Q: The target is a bacterial DNA-binding transcriptional regulator of the MarR family, and the binder is a 67-residue minibinder.

Target sequence: MLLLGGFRALADRATAELIARGYEEVRPVHDFALQAILSGADNASELGRRMSVTKQAAAKTITALEERGYVAREPDPADKRRLRLFVTPHGLAMLREGTAIFDDLRREWEEQVGPARLSQVESTLRQLVDGSADYRHHGDGWTA

Starting design: MTKEERKELIEDIGGILLLLFKSTRRDKRKELRAQGMSDEKVEKELNENPEELEKYYKLYNKVMALQ

Structure prediction before any mutation:
């Protein structure tokens, strides 16, 4: 309850600040997809594979990002017959400013609770995420 | 728990996963900058190593599928 309330408050403040700066609101799936496109997922099939979703679901996410002006298509430099996705300058600015806003808000929390305590909370949550991911790969208890 | 409350909880957990990913990226940026890397090289390094992104992202999708 309180943990979720704290994170929601941070997310709401970050979203509100991005909107005030002229960026359309994106959901976490859109942020993850932008990061994946920056990392080389330049078409719906590859994004779907990396996102572990269908090509159709990836295409729907891509359309939402295009409508917001964060993603566009261009001829592939390696094969001019193909179009590839890229993150536009507007999308890059949104990601950079979103990162800066998150860092500033996190610093406010550090000032309230101390950097050591905040880092320990984050580390603990990451360990639980790592353990959960390993557990879910445990079909792996027989395929690893 | 109502159907709407359950959906909101799942979405909040998904949002936490994104924030933890961003926190992890923040720490990695600080580490690389402490090694003397320029901001440009740091971002290039992060983009060329998508393993952490894919870990958080796959977990995010599994959580969202609980809706």
């Amino acid at each position: 309850m309180l943990l979720l309330g704290g994170f929601r408050a941070l997310a709401d403040r970050a979203t509100a600040e991005l909107i005030a700066r002229g960026y359309e609101e994106v959901r976490p799936v859109h942020d993850f997809a932008l990061q994946a496109i920056l990392s080389g997922a330049d078409n719906a099939s590859e994004l779907g594979r990396r996102m572990s979703v269908t090509k159709q679901a990836a295409a729907k996410t891509i359309t939402a990002l295009e409508e917001r002006g964060y993603v566009a298509r261009e001829p592939d430099p390696a094969d001019k017959r193909r179009l590839r996705l890229f993150v536009t300058p507007h999308g890059l600015a949104m990601l950079r400013e979103g990162t800066a806003i998150f860092d500033d808000l996190r610093r406010e929390w550090e000032e309230q609770v101390g950097p050591a305590r905040l880092s320990q909370v984050e580390s603990t949550l990451r360990q639980l995420v790592d353990g959960s991911a390993d557990y879910r790969h445990h079909g792996d208890g027989w395929t690893a | 728990m109502t159907k709407e409350e359950r959906k909101e909880l799942i979405e909040d957990i998904g949002g936490i996963l994104l924030l933890l990913f961003k926190s992890t990226r923040r720490d990695k940026r600080k580490e690389l900058r402490a090694q003397g890397m320029s901001d440009e090289k740091v971002e290039k390094e992060l983009n060329e190593n998508p393993e952490e992104l894919e870990k958080y992202y796959k977990l995010y999708n599994k959580v969202m599928a609980l809706q």

How does this design sit on the target?

A: All the structures and binding outcomes here are computational predictions, not measurements. The binder uses mainly its first and third helices. On helix 1, Ile16 and Leu19 meet a hydrophobic patch around the target's Phe7, while Leu18 and Phe21 lie against the target's Phe32. On helix 3, Leu53, Tyr56, Tyr57 and Tyr60 gather around that same Phe32. Salt bridges add to this packing, including those from binder Lys22 to target Asp31 and from binder Arg26 to target Asp103 and Glu110.

Each step is compared with the parent sequence, meaning the best design so far, and its mutations carry forward only if they improve on it.

Q: What does Arg26Tyr do in helix 1?

A: It is predicted to impair binding. Tyrosine still rests against the target's Asp103 and Arg106 and hydrogen-bonds to Glu110, but the salt bridges to Asp103 and Glu110 are gone. A positive charge seems to suit this acidic spot, even with the target's Arg106 close by.

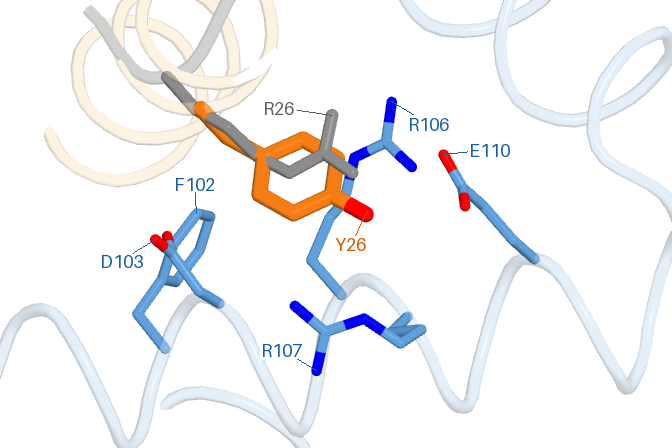
Arg26Tyr beside target Asp103, Arg106 and Glu110, with the old side chain in gray, the new one in orange and target residues in blue. Each close-up shows one of several predicted models, with close polar atoms joined by dashes; the discussion ignores those that don't recur across predictions.

Q: What about Phe21Leu/Leu53Phe, on helices 1 and 3?

A: Together they are predicted to impair binding severely. Leu21 keeps the target's Phe32 but no longer reaches Gln35, and Phe53 loses leucine's hold on target Phe32, Gln35 and Ala36. The swap preserves overall hydrophobicity, so shape probably matters, though this step cannot separate the two mutations.

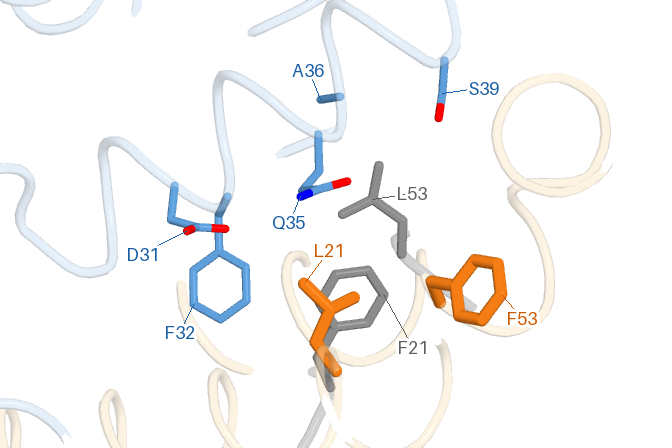
Phe21Leu/Leu53Phe with target Phe32, Gln35 and Ala36.

Q: How does Arg25Thr fare in helix 1?

A: This mutation is predicted to impair binding greatly. Arginine only grazes the target's Gln35, and threonine has no stable partner, so the local contacts do not explain so large an effect. Elsewhere, binder Phe21 leaves target Phe32 and binder Lys22 leaves target Phe102, which may point to an indirect disturbance.

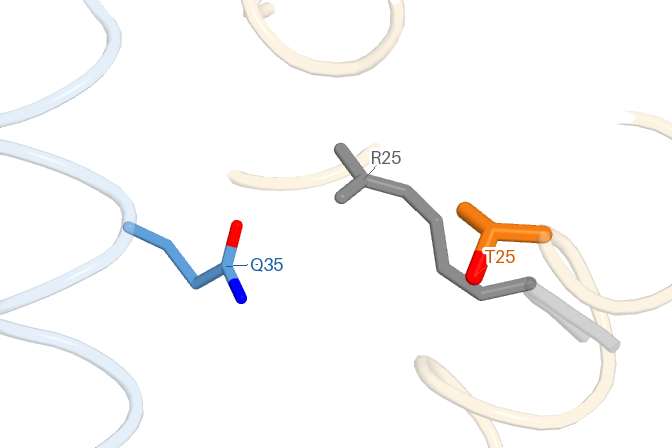
Arg25Thr shown with target Gln35.

Q: And Leu19Lys/Lys58Arg?

A: The pair is predicted to impair binding sharply, and the binder can no longer be placed reliably on the target. In the parent sequence, Leu19 nestles among target Phe7, Leu10 and Phe102, while Lys58 on helix 3 only brushes target Arg50 and Ser52. Burying a charge at position 19 is the likelier problem, but neither mutation appears alone.

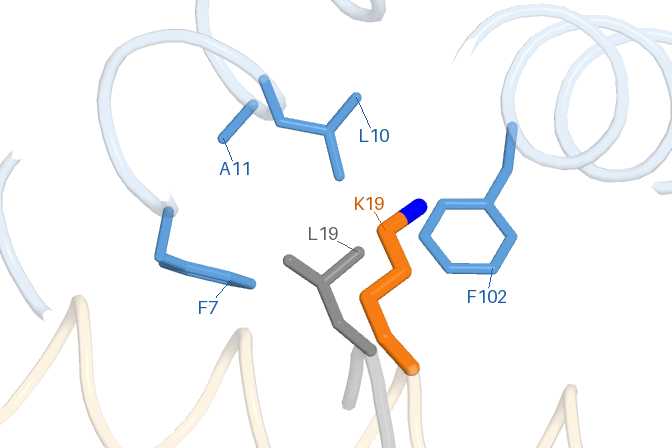
Leu19Lys among target Phe7, Leu10, Ala11 and Phe102.

Q: What happens with Lys22His/Asn61Tyr?

A: These are predicted to impair binding by a wide margin. His22 stays against the target's Phe102 but lacks the salt bridge to Asp31, as expected of a mostly neutral side chain. On helix 3, Tyr61 trades a hydrogen bond to the backbone of target Met51 for one to that of Val29, and lies against Val29, Met51 and Val53. The added packing evidently does not rescue the pair.

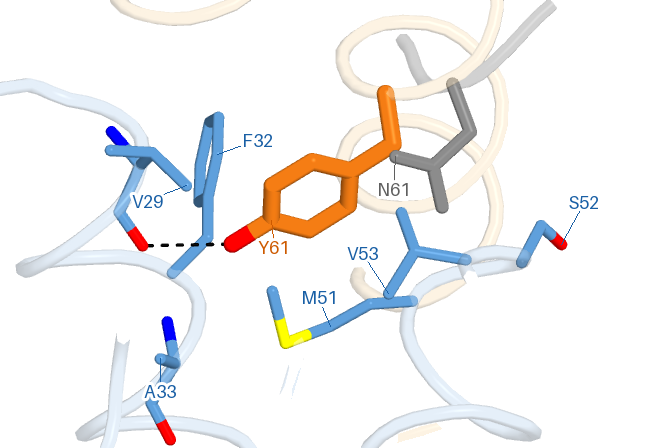
Asn61Tyr near target Val29, Met51 and Val53.

Q: How about Phe21Tyr/Lys22Ile?

A: This step is also predicted to impair binding heavily. Tyr21 meets target Phe32 and Gln35 just as phenylalanine does, while Ile22 keeps target Phe102 and gives up the bridge to Asp31. That loss is the visible change, although the new hydroxyl or isoleucine's branched shape could also carry a cost.

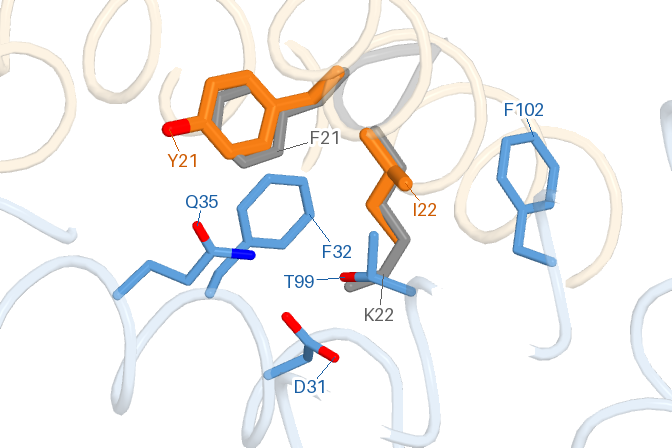
Phe21Tyr/Lys22Ile with target Asp31, Phe32, Gln35 and Phe102.

Q: What does Lys62Arg do, toward the end of helix 3?

A: Predicted binding stays about the same, so lysine remains. Lysine leans on the target's Arg136, whereas arginine finds no lasting contact. That meeting of positively charged side chains probably contributes little.

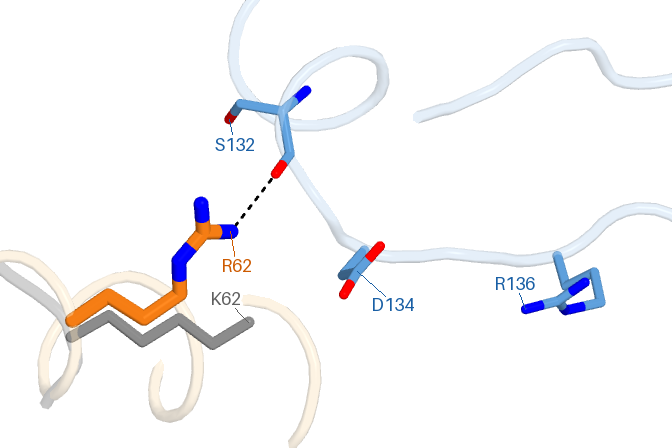
Lys62Arg near target Ser132, Asp134 and Arg136.

Q: And Lys22Met on its own?

A: Methionine here is predicted to impair binding. It preserves the packing against target Phe102 but cannot form the salt bridge to Asp31, and no other contact changes. This supports a role for the charge pair, which the histidine and isoleucine variants also lack.

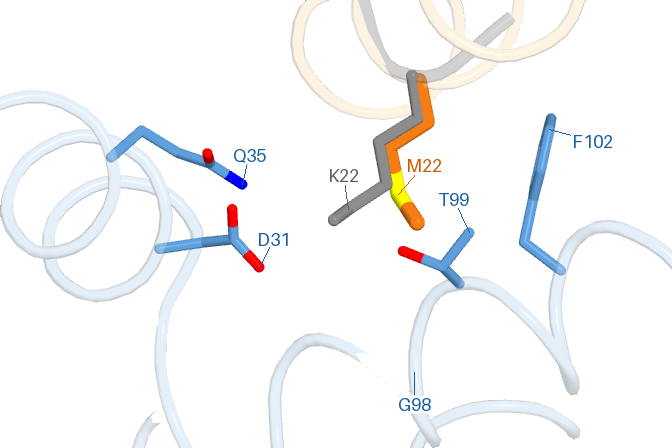
Lys22Met beside target Asp31 and Phe102.

Q: What comes of Leu18Lys in helix 1?

A: It is predicted to impair binding strongly. Leucine covers target Pro28, Asp31 and Phe32; lysine gains a salt bridge to Asp31 but lets go of Phe32. Binder Thr24 and the backbone at Ser23 also lose hydrogen bonds to target Arg126. A new charge pair apparently cannot make up for disrupted hydrophobic packing here.

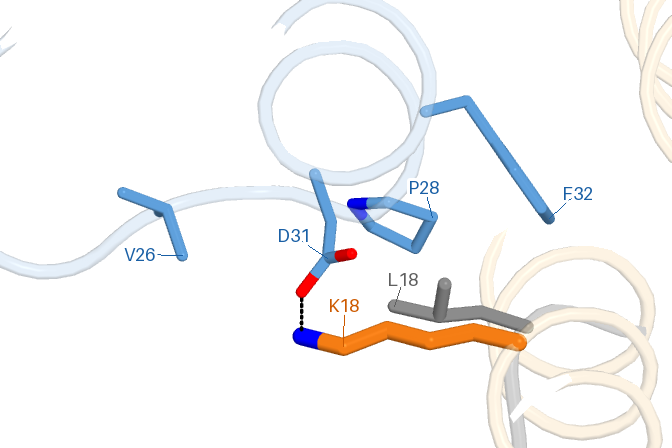
Leu18Lys with target Pro28, Asp31 and Phe32.

Q: What about Leu18Val at the same position?

A: Valine is predicted to impair binding too, though less than lysine. It retains target Pro28 and Phe32 but falls short of Asp31. The site seems to reward a longer reach, and valine's branching near the backbone is also generally less suited to a helix.

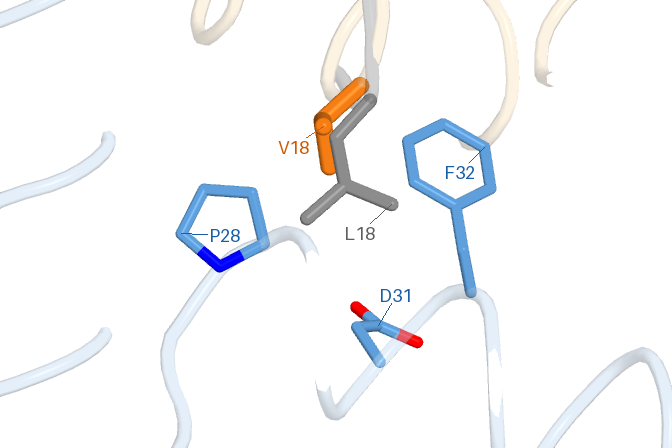
Leu18Val beside target Pro28, Asp31 and Phe32.

Q: How does Asn61Val compare?

A: It leaves predicted binding essentially unchanged and is not kept. Asparagine's hydrogen bond to the backbone of target Met51 gives way to nonpolar contact with target Val53, which looks like an even trade.

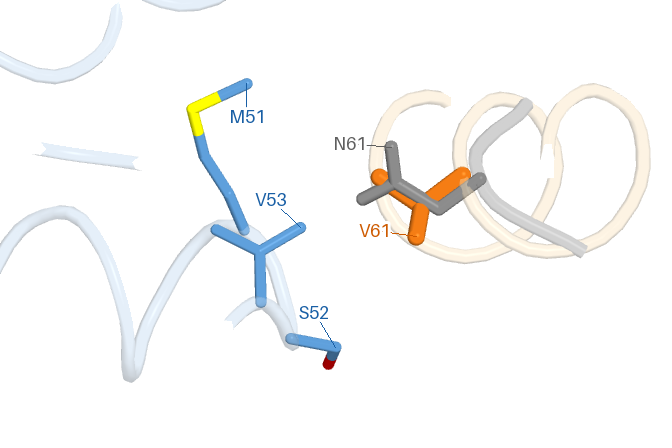
Asn61Val next to target Met51, Ser52 and Val53.

Q: What is the effect of Leu53Tyr?

A: The mutation is predicted to impair binding. Leucine fits against target Phe32, Gln35 and Ala36, while tyrosine settles against none of them. Phenylalanine loses the same contacts, suggesting that an aromatic ring fits this space poorly.

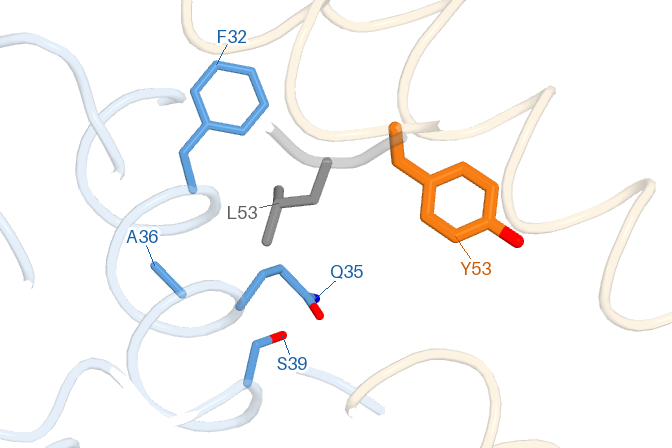
Leu53Tyr with target Phe32, Gln35, Ala36 and Ser39.

Q: And Ile16Leu/Leu18Tyr, both on helix 1?

A: This pair is predicted to improve binding, and both mutations enter the parent sequence. Leu16 touches target Leu4 and Phe7, as isoleucine does. Tyr18 keeps the packing on target Pro28, Asp31 and Phe32 and adds a hydrogen bond to Asp31. Unlike lysine, it gains a polar partner without giving up Phe32. That is a plausible reason, but Leu16 may contribute too, so the credit belongs to the pair.

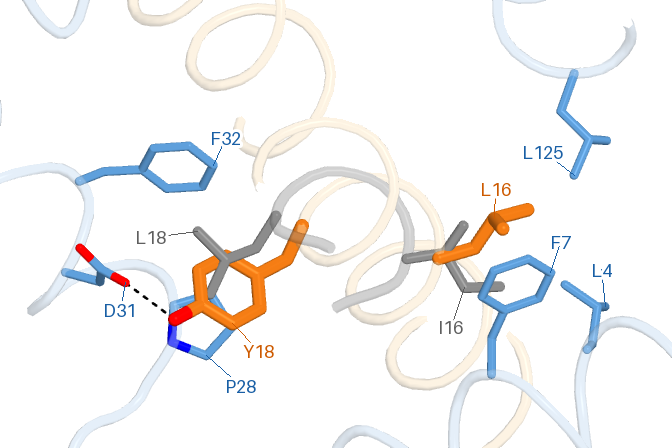
Ile16Leu/Leu18Tyr with target Leu4, Phe7, Pro28, Asp31 and Phe32.

Q: What does Asp27Asn do in helix 1 of this parent sequence?

A: Little change in binding is predicted, and aspartate stays. Removing the charge ends a salt bridge with target Arg126, which asparagine only skims, but also relieves a close approach to the negative Glu122 of the target. The effects may cancel.

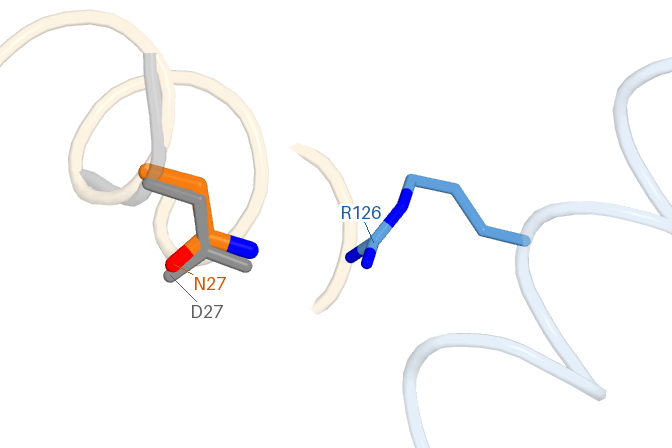
Asp27Asn beside target Arg126.

Q: How about Leu59Lys in helix 3?

A: Predicted binding holds level, so the mutation is left behind. Leucine has only glancing contact with target Val129 and Ser132 in this parent sequence. Lysine lies along Val129 and hydrogen-bonds to its backbone, but these additions at what seems to be the rim bring no clear benefit.

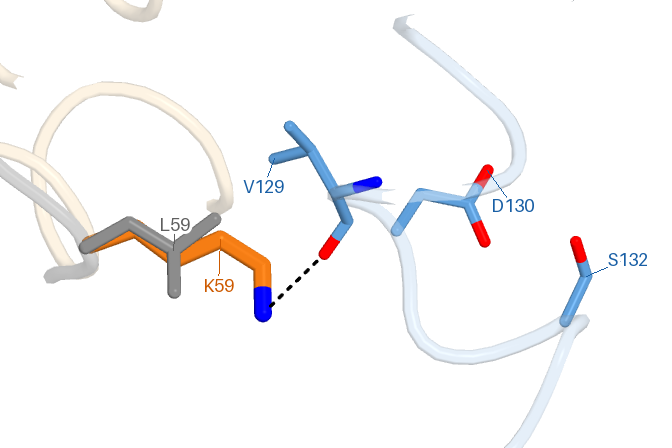
Leu59Lys near target Val129, Asp130 and Ser132.

Q: What happens with Leu19Tyr?

A: Tyrosine is predicted to improve binding and joins the parent sequence. It keeps target Phe7, Leu10 and Phe102, loses Ala11, and extends to Trp109 and Glu122, hydrogen-bonding to the latter in place of binder Ser23. The ring probably fills the hydrophobic pocket more fully while its hydroxyl reaches an acidic partner.

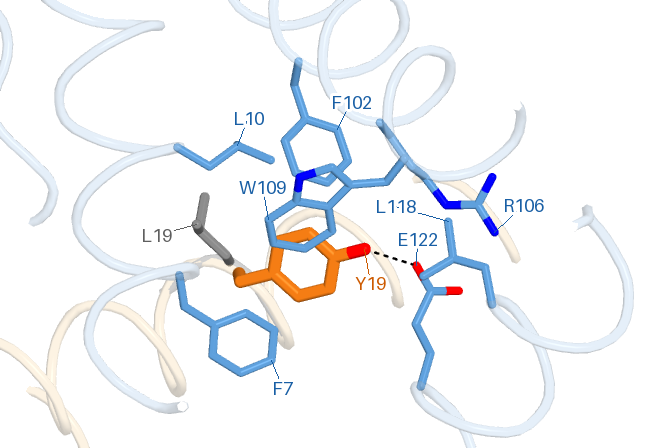
Leu19Tyr among target Phe7, Leu10, Phe102, Trp109 and Glu122.

Q: And Leu17Arg/Glu54Lys, on helices 1 and 3?

A: The combination is predicted to impair binding markedly. In the parent sequence Glu54 forms a salt bridge with target Arg50, and reversing its charge removes that link. Position 17 has no stable target contact with either side chain, though arginine might disturb the binder's own packing. Binder Tyr18 also slips off target Phe32. Either mutation, or both, could be responsible.

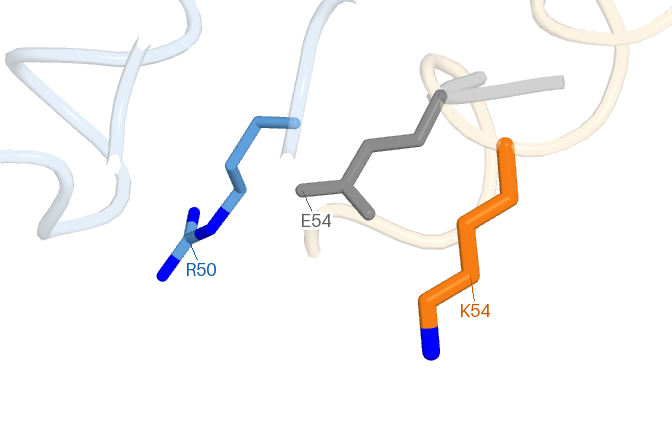
Glu54Lys shown with target Arg50.

Q: What does Ser23Met do in helix 1?

A: It makes no real difference to predicted binding, so serine stays. Both side chains touch target Glu122, and methionine exchanges a hydrogen bond to target Arg126 for packing against Arg106. The extra surface may offset the lost polar interactions.

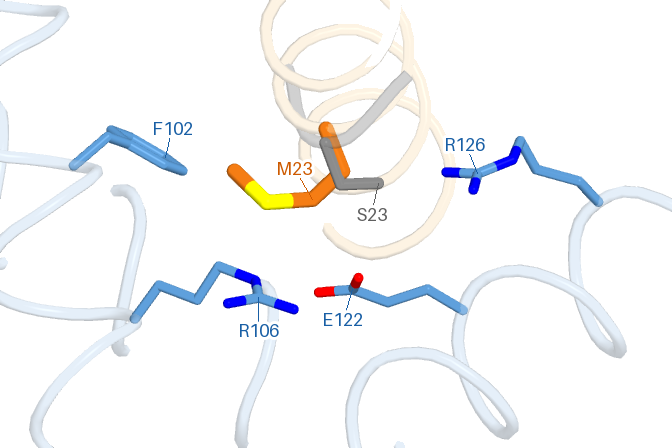
Ser23Met with target Arg106, Glu122 and Arg126.

Q: How does Tyr57Ala fare in helix 3?

A: It is predicted to improve binding and is kept. Alanine still touches target Phe32 and Met51, and binder Leu53 regains contact with target Phe32 and Gln35. Removing the bulky ring may let the helix sit more snugly.

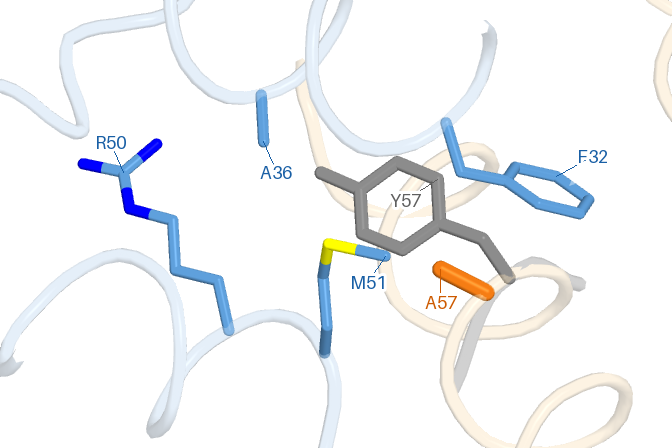
Tyr57Ala near target Phe32, Ala36, Arg50 and Met51.

Q: Which design ranks best overall?

A: The variant carrying Ile16Leu/Leu18Tyr/Leu19Tyr/Tyr57Ala. It is predicted to bind far better than the starting design, and its interface is modelled with confidence.

Its sequence: MTKEERKELIEDIGGLLYYLFKSTRRDKRKELRAQGMSDEKVEKELNENPEELEKYAKLYNKVMALQ

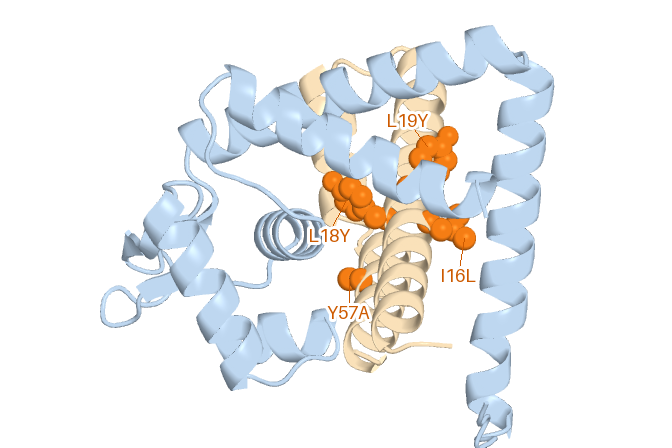
The whole final complex, with the target in pale blue, the binder in pale orange and the side chains that differ from the start as orange spheres.

Q: What does this target want from a binder?

A: The predictions favor hydrophobic packing around the target's Phe7, Phe32 and Phe102, with polar groups placed to meet nearby acids. On helix 1, that means tyrosine at 19, reaching target Glu122, and tyrosine at 18, reaching target Asp31, the latter assessed only together with leucine at 16. They also favor keeping Lys22 and Arg26 opposite the target's acidic residues, and Arg25 for reasons the contacts leave unclear. Binder Phe21 and Glu54 look worth retaining, though that evidence comes from paired mutations.

On helix 3 the predictions favor modest size near target Phe32, with leucine at 53 and alanine at 57. Binder positions 23, 27, 59, 61 and 62 each tolerate a substitution without gain. The changes to avoid are lysine or valine at 18, probably a buried charge at 19, loss of the positive charge at 22 or 26, and aromatic bulk at 53.